User: The target is an acyl dehydratase from Bacillales.

Target sequence: MWKYYEDLNVGDHFPKISKDPISRVQLVKYAGASGDFNPLHTVEEVGEKAGTGIIAHGMLVMGMAAQGVTSWIPRKYVNSLQIRFRKMTFPGERIHVTGKVLEKKENNQIVSEVVAMNDEGEVKVSGTFEAILPSKIVQ

Starting minibinder sequence: SRARRERRDELMNNVVVALDLAYAHIHRHGATADERRRLQTILDRFLANVNSIPVLERLRRAGVELLRDMGIIVRFPN

The predicted pose of the binder on its target:
Amino acid sequence: MWKYYEDLNVGDHFPKISKDPISRVQLVKYAGASGDFNPLHTVEEVGEKAGTGIIAHGMLVMGMAAQGVTSWIPRKYVNSLQIRFRKMTFPGERIHVTGKVLEKKENNQIVSEVVAMNDEGEVKVSGTFEAILPSKIVQ
Amino acid sequence: SRARRERRDELMNNVVVALDLAYAHIHRHGATADERRRLQTILDRFLANVNSIPVLERLRRAGVELLRDMGIIVRFPN
């Protein structure tokens, strides 16, 4: 984890976080945990009617991106996270979460991108997060 | 065209998000018969009209209105 402001530089990449392929069982478990029983995520006939097949919950993939951020930066230092949904994700896809430091601001603030994409490089969610990190140089 | 396809995909995503939030709300808190009927209508029309931008725009608005009646505020910026 990155703890100190001085340890990060603009253009630095955080370690890539790779998830196991999304499974149908995972989506059923997520429906139960979230209460989101939209049949587009679990019922094959509904996915066929939509022309997409079964789709993963968008909030599941956004959650993967957020987990990536908190694996890099302790949660207590993260002060904002803004993520936009880009493309639907389907069972069988493997999601990779990446981030890059975009800016270093006053008062020990950093701005970084966060992106979740599949093996093909197709971006599923993208956004930015801001963190305020302690300094090695106190006083 | 690519622009039309991107707009359709964005609207589809917006409608799916609205459906997801409504289904989750009903699971946790219940809903009136009218709210359940409105949700089912949005889903049924979505499944019948996945390529119609005018219909998808109408369904997104209906979803936002349903969620508002449930006490949930959602904004889609475009």

Expert: All structures and binding effects here are computed predictions, with no experimental measurement behind them.

User: Does the binder's Leu47Gln mutant bind the target less well than the starting design?

Expert: No, it is predicted to bind about as well. Leu47, in the binder's second helix, rests against the target's Val46, Lys49 and Ala50. Glutamine keeps those neighbours and adds a hydrogen bond to the Val46 backbone. The cost of taking its amide out of water may cancel that gain. The starting design remains the incumbent, the best design so far.

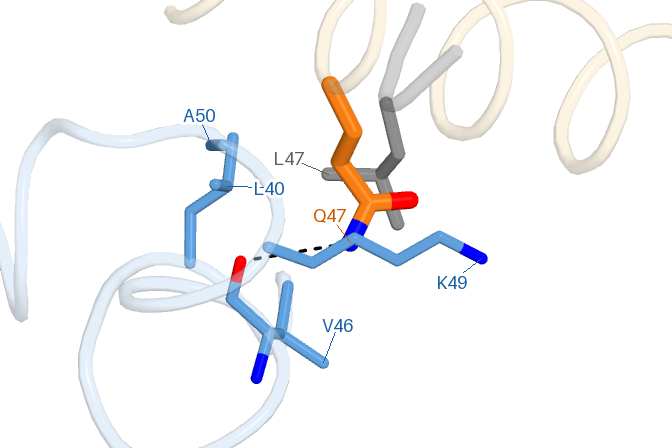
Leu47Gln, with the old side chain in gray, the new one in orange, and target residues Leu40, Val46, Lys49 and Ala50 in blue. The close-ups each come from a single predicted structure, whose polar contacts are dashed; the text counts only contacts that most of the models share.

User: What's the binding verdict on Asp20Glu?

Expert: Unfavorable: predicted binding is far weaker. Asp20, in the binder's first helix, hydrogen-bonds to the target's Asn38 and His41 while lying against the like-charged Asp36. Glutamate keeps the charge, yet the mutant cannot be placed reliably on the target. Its extra methylene probably pushes the carboxylate past those hydrogen-bond partners.

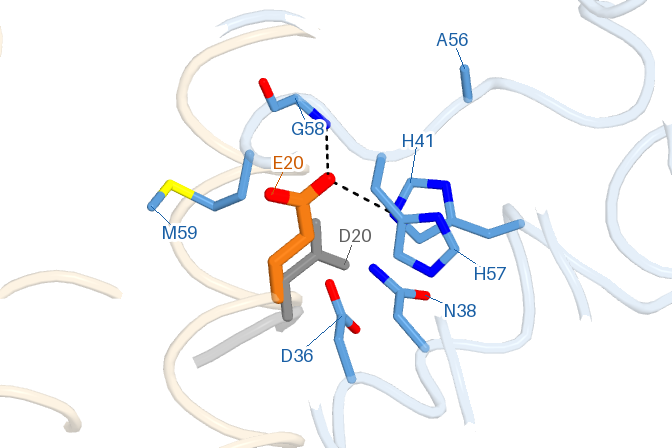
Asp20Glu among target residues including Asp36, Asn38, His41 and Gly58.

User: Is it true that Asn13Tyr would leave binding unaffected?

Expert: Yes, essentially unaffected in the predictions. Asn13, in the first helix, touches the target's Phe85 and Met88. Tyrosine also reaches Gly58 and Arg86, and binder Pro77 meets target Arg84. The broader contact brings no clear advantage, so the incumbent stays.

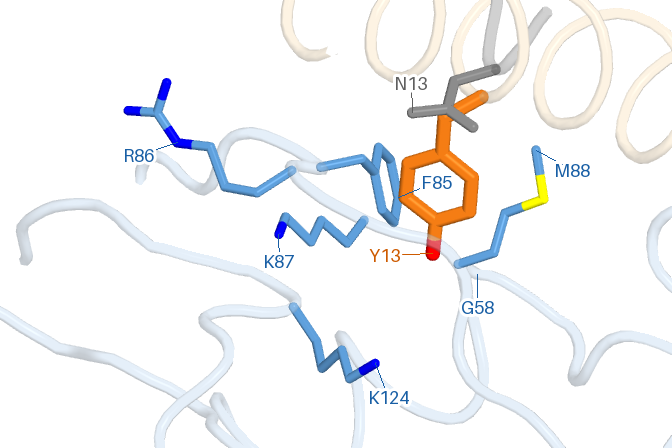
Asn13Tyr near target residues including Gly58, Phe85, Arg86 and Met88.

User: Is Ala24Asn likely to strengthen binding?

Expert: No, it is expected to weaken it. Ala24, in the first helix, sets its methyl against the target's Asp36. Asparagine instead touches Gly35 and hydrogen-bonds to the Ser34 backbone. A larger polar group may fit this close approach poorly, even with a new hydrogen bond. Alanine is retained.

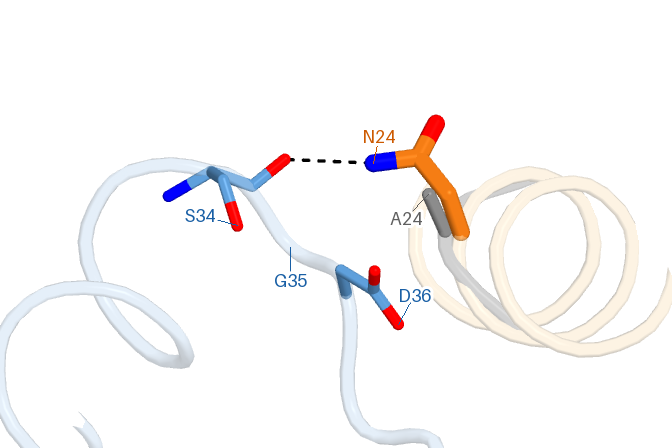
Ala24Asn beside the target's Ser34, Gly35 and Asp36.

User: Tell me plainly whether Asp20Leu helps or harms binding.

Expert: It harms predicted binding severely, and no trustworthy bound arrangement emerges. Leucine removes the negative charge next to the target's Asp36, but cannot make aspartate's hydrogen bonds to Asn38 and His41. Together with the glutamate mutant, this suggests that the site needs both short reach and polar chemistry.

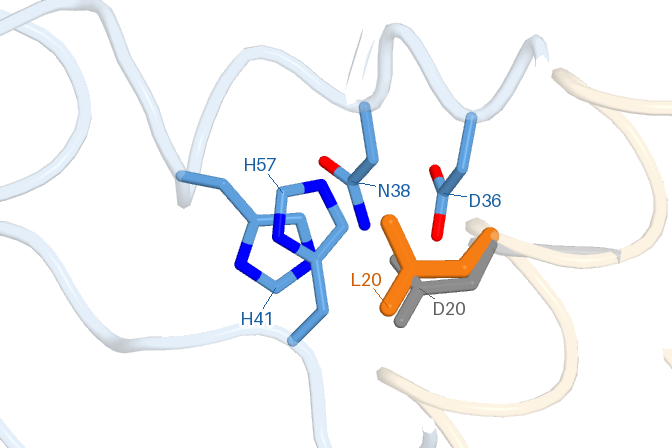
Asp20Leu laid onto the earlier design's pose, with the target's Asp36, Asn38, His41 and His57.

User: Say what Val16Phe does to the interaction with the target.

Expert: It greatly loosens the modelled interaction. Val16, in the first helix, nestles against the target's hydrophobic Leu40 and Ile55. With phenylalanine, the binder's position becomes uncertain. The ring is nonpolar too, so excess bulk is the likely problem.

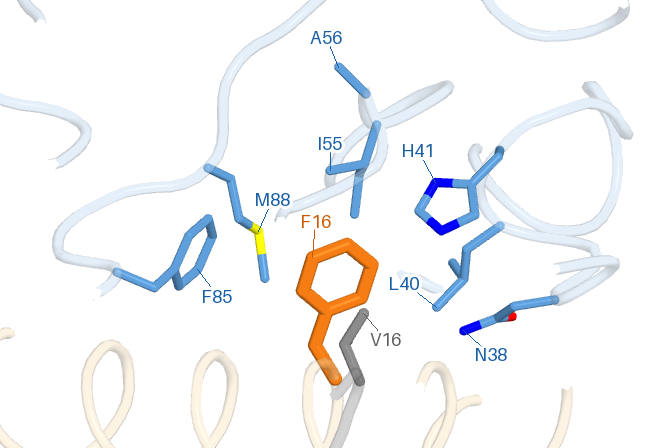
Val16Phe among target residues including Leu40, Ile55, Phe85 and Met88.

User: Does the Leu19Lys mutant bind less well than the incumbent?

Expert: Yes, it is predicted to bind far less well. Leu19, in the first helix, only grazes the target's Asn38 and Leu40, and the lysine mutant has no dependable docking geometry. Such light contacts do not explain so large a loss, though a charge may be costly beside the target's Leu40 or may disturb the binder's own packing.

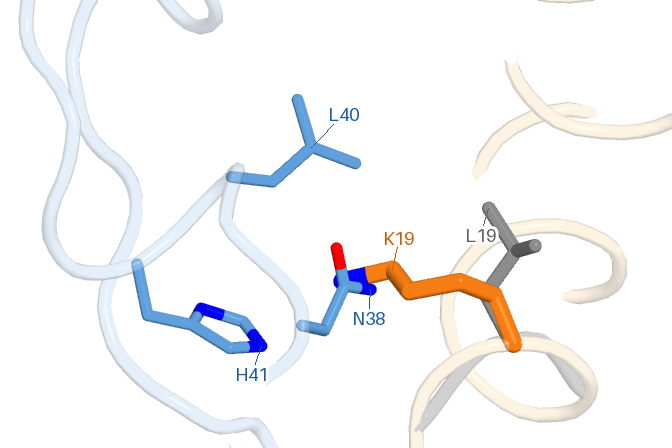
Leu19Lys laid onto the earlier design's pose, with the target's Asn38, Leu40 and His41.

User: What's the binding verdict on Val16Lys?

Expert: Unfavorable: computed binding is much weaker. Valine's fit against the target's Leu40 and Ile55 gives way to a complex too uncertain to interpret. Lysine would bring a long, charged chain into a nonpolar spot. Both it and phenylalanine are larger than valine, which points to a need for a compact hydrophobic residue. The starting design is still the incumbent.

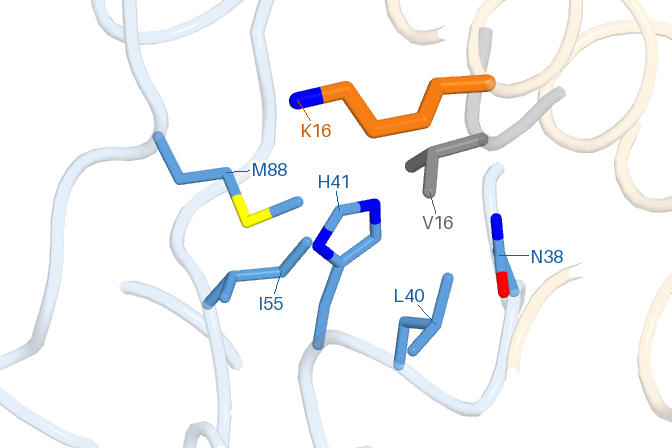
Val16Lys with the target's Asn38, Leu40, His41, Ile55 and Met88.

User: Is it true that Leu47Val would leave binding unaffected?

Expert: No, binding is predicted to rise. Valine keeps leucine's contacts with the target's Lys49 and Ala50 but no longer reaches Val46. A shorter side chain may let the second helix settle more comfortably against this target helix, which would fit the lack of gain from the longer glutamine. This mutant becomes the incumbent.

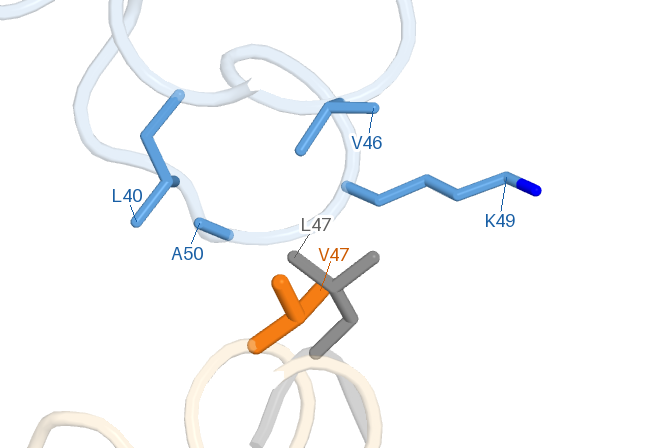
Leu47Val beside the target's Leu40, Val46, Lys49 and Ala50.

User: Is Met12Gln likely to strengthen binding?

Expert: Yes, the predictions favor it. Both side chains at this first-helix position lie against the target's Met88. The new contacts are elsewhere: binder Asp9 and Asn13 meet target Lys87, and binder Pro77 meets target Arg84. The more polar glutamine may allow a small shift toward that stretch of the target. It joins Val47 in the incumbent.

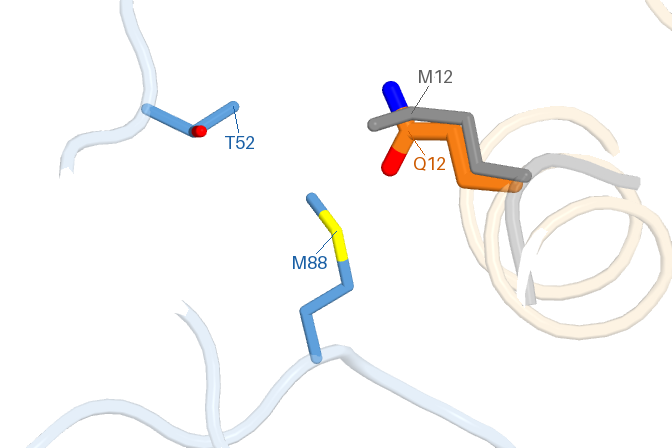
Met12Gln with the target's Thr52 and Met88.

User: Tell me plainly whether Leu19Met helps or harms binding.

Expert: Neither, really, according to the predictions. Methionine brushes the target's Asn38 and Leu40 as lightly as leucine does. Unlike lysine, it keeps the position uncharged and hydrophobic, which may be all that is needed. The incumbent keeps leucine.

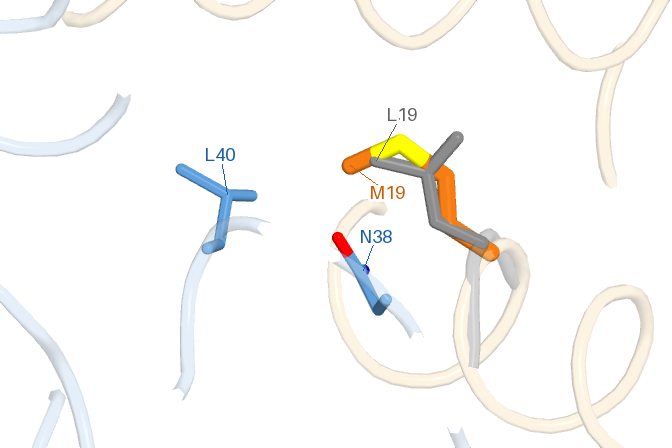
Leu19Met near the target's Asn38 and Leu40.

User: Say what Asn13Ala does to the interaction.

Expert: It tightens the predicted interaction. Alanine preserves the incumbent's contacts here, with the target's Phe85 and Lys87. Meanwhile binder Val16 gains contact with target Met88, and binder Asp20 gains a hydrogen bond to the backbone of target Gly58. A small side chain plausibly lets the first helix seat more closely, a benefit tyrosine would not offer. Ala13 is carried forward with Gln12 and Val47.

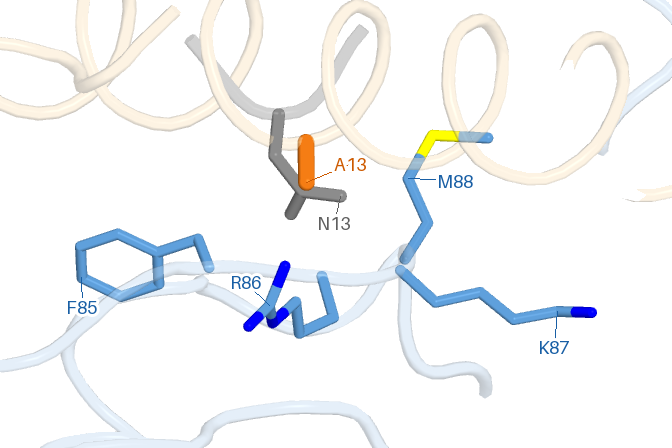
Asn13Ala beside the target's Phe85, Arg86, Lys87 and Met88.

User: Does the Gln12Trp mutant bind less well than the incumbent?

Expert: Yes, less well in the predictions. Tryptophan still touches the target's Met88, and binder Glu10 gains packing against target Arg86. However, binder Val16 loses target Met88, and binder Val50 loses target Thr52. The bulky ring may pry those neighbouring surfaces apart. Glutamine stays.

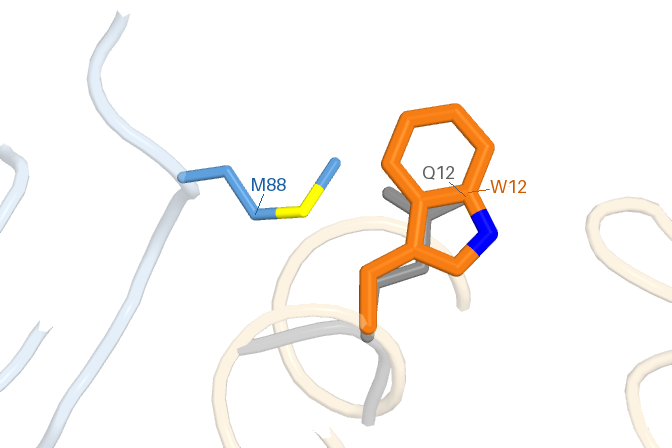
Gln12Trp next to the target's Met88.

User: What's the binding verdict on Glu57Arg?

Expert: Indifferent: no real change is predicted. Position 57 is in the binder's third helix, where neither side chain makes lasting contact with the target. That probably explains why even a charge reversal matters so little. The incumbent is unchanged.

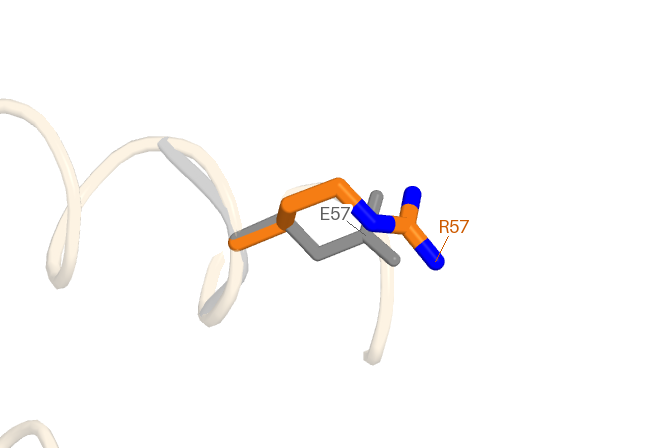
Glu57Arg, with no target residue close enough to be drawn.

User: Is it true that Leu19Ile would leave binding unaffected?

Expert: Yes, computed binding is essentially the same. Isoleucine leans more firmly on the target's Asn38 than leucine does, and binder Glu10 gains packing against target Arg86, but binder Val16 loses target Met88. These changes may offset one another. Leucine stays.

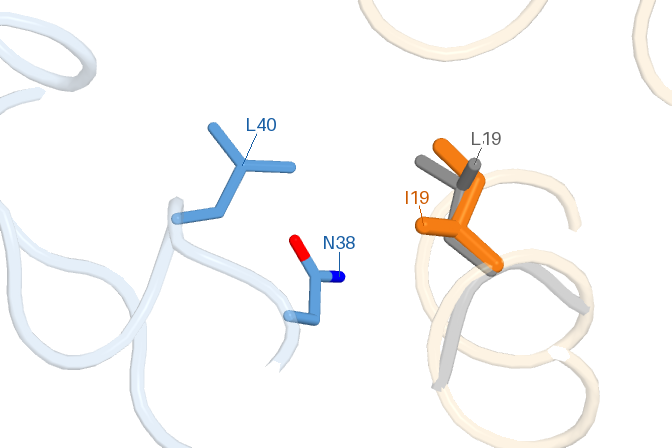
Leu19Ile near the target's Asn38 and Leu40.

User: Is Asn78Asp likely to strengthen binding?

Expert: No, it is expected to be neutral. The binder's last residue sits in a loop and only skims the target's Arg84 in either form, although binder Glu10 again gains packing against target Arg86. A negative charge could attract arginine, but a chain end may be too mobile and exposed to profit. The mutation is not kept.

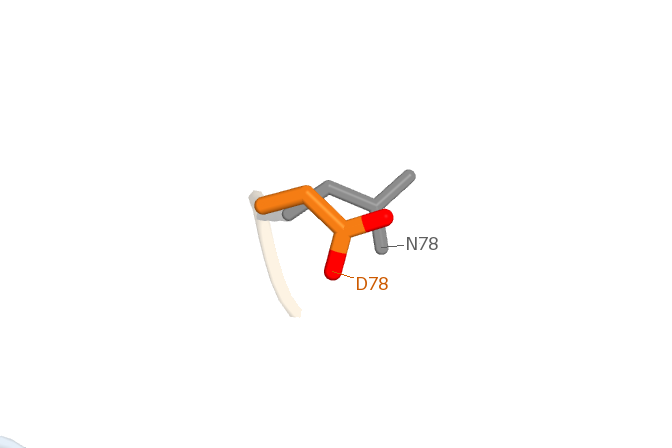
Asn78Asp, with no target residue near enough to be shown.

User: Which design is best overall?

Expert: The one combining Met12Gln, Asn13Ala and Leu47Val, which is predicted to bind far better than the starting design.

Its sequence: SRARRERRDELQANVVVALDLAYAHIHRHGATADERRRLQTILDRFVANVNSIPVLERLRRAGVELLRDMGIIVRFPN

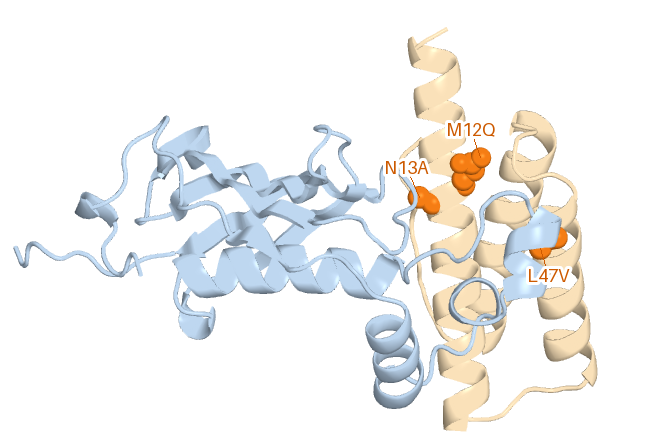
The whole final complex, with the target in pale blue, the binder in pale orange and the side chains that differ from the start as orange spheres.

User: What does this target want from a binder?

Expert: The predictions favor a closely seated first helix built around Val16 and Asp20. Position 16 suits a compact hydrophobic side chain against the target's Ile55 and Met88. Position 20 suits aspartate, which hydrogen-bonds to the target's Asn38, His41 and Gly58 backbone despite the nearby Asp36.

Around them, the favored binder residues are modest in size: glutamine at 12 against target Met88, alanine at 13 against Phe85 and Lys87, alanine at 24 against Asp36, and valine at 47 against Lys49 and Ala50. Binder position 19 accepts leucine, methionine or isoleucine.

The final model also has salt bridges from binder Asp9 to target Lys87 and from binder Glu10 to target Arg84 and Arg86. Binder Tyr23 and His27 meet target Phe37, while binder Leu43 and Phe46 cover target Leu40. No mutant tests these positions, so their individual importance is uncertain.

The predictions argue against a bulky ring at binder position 12 or 16, lysine at 16 or 19, asparagine at 24, and a longer or nonpolar replacement for Asp20. An extra contact or hydrogen bond is not enough by itself; they favor side chains that appear to leave room for the rest of the interface to fit.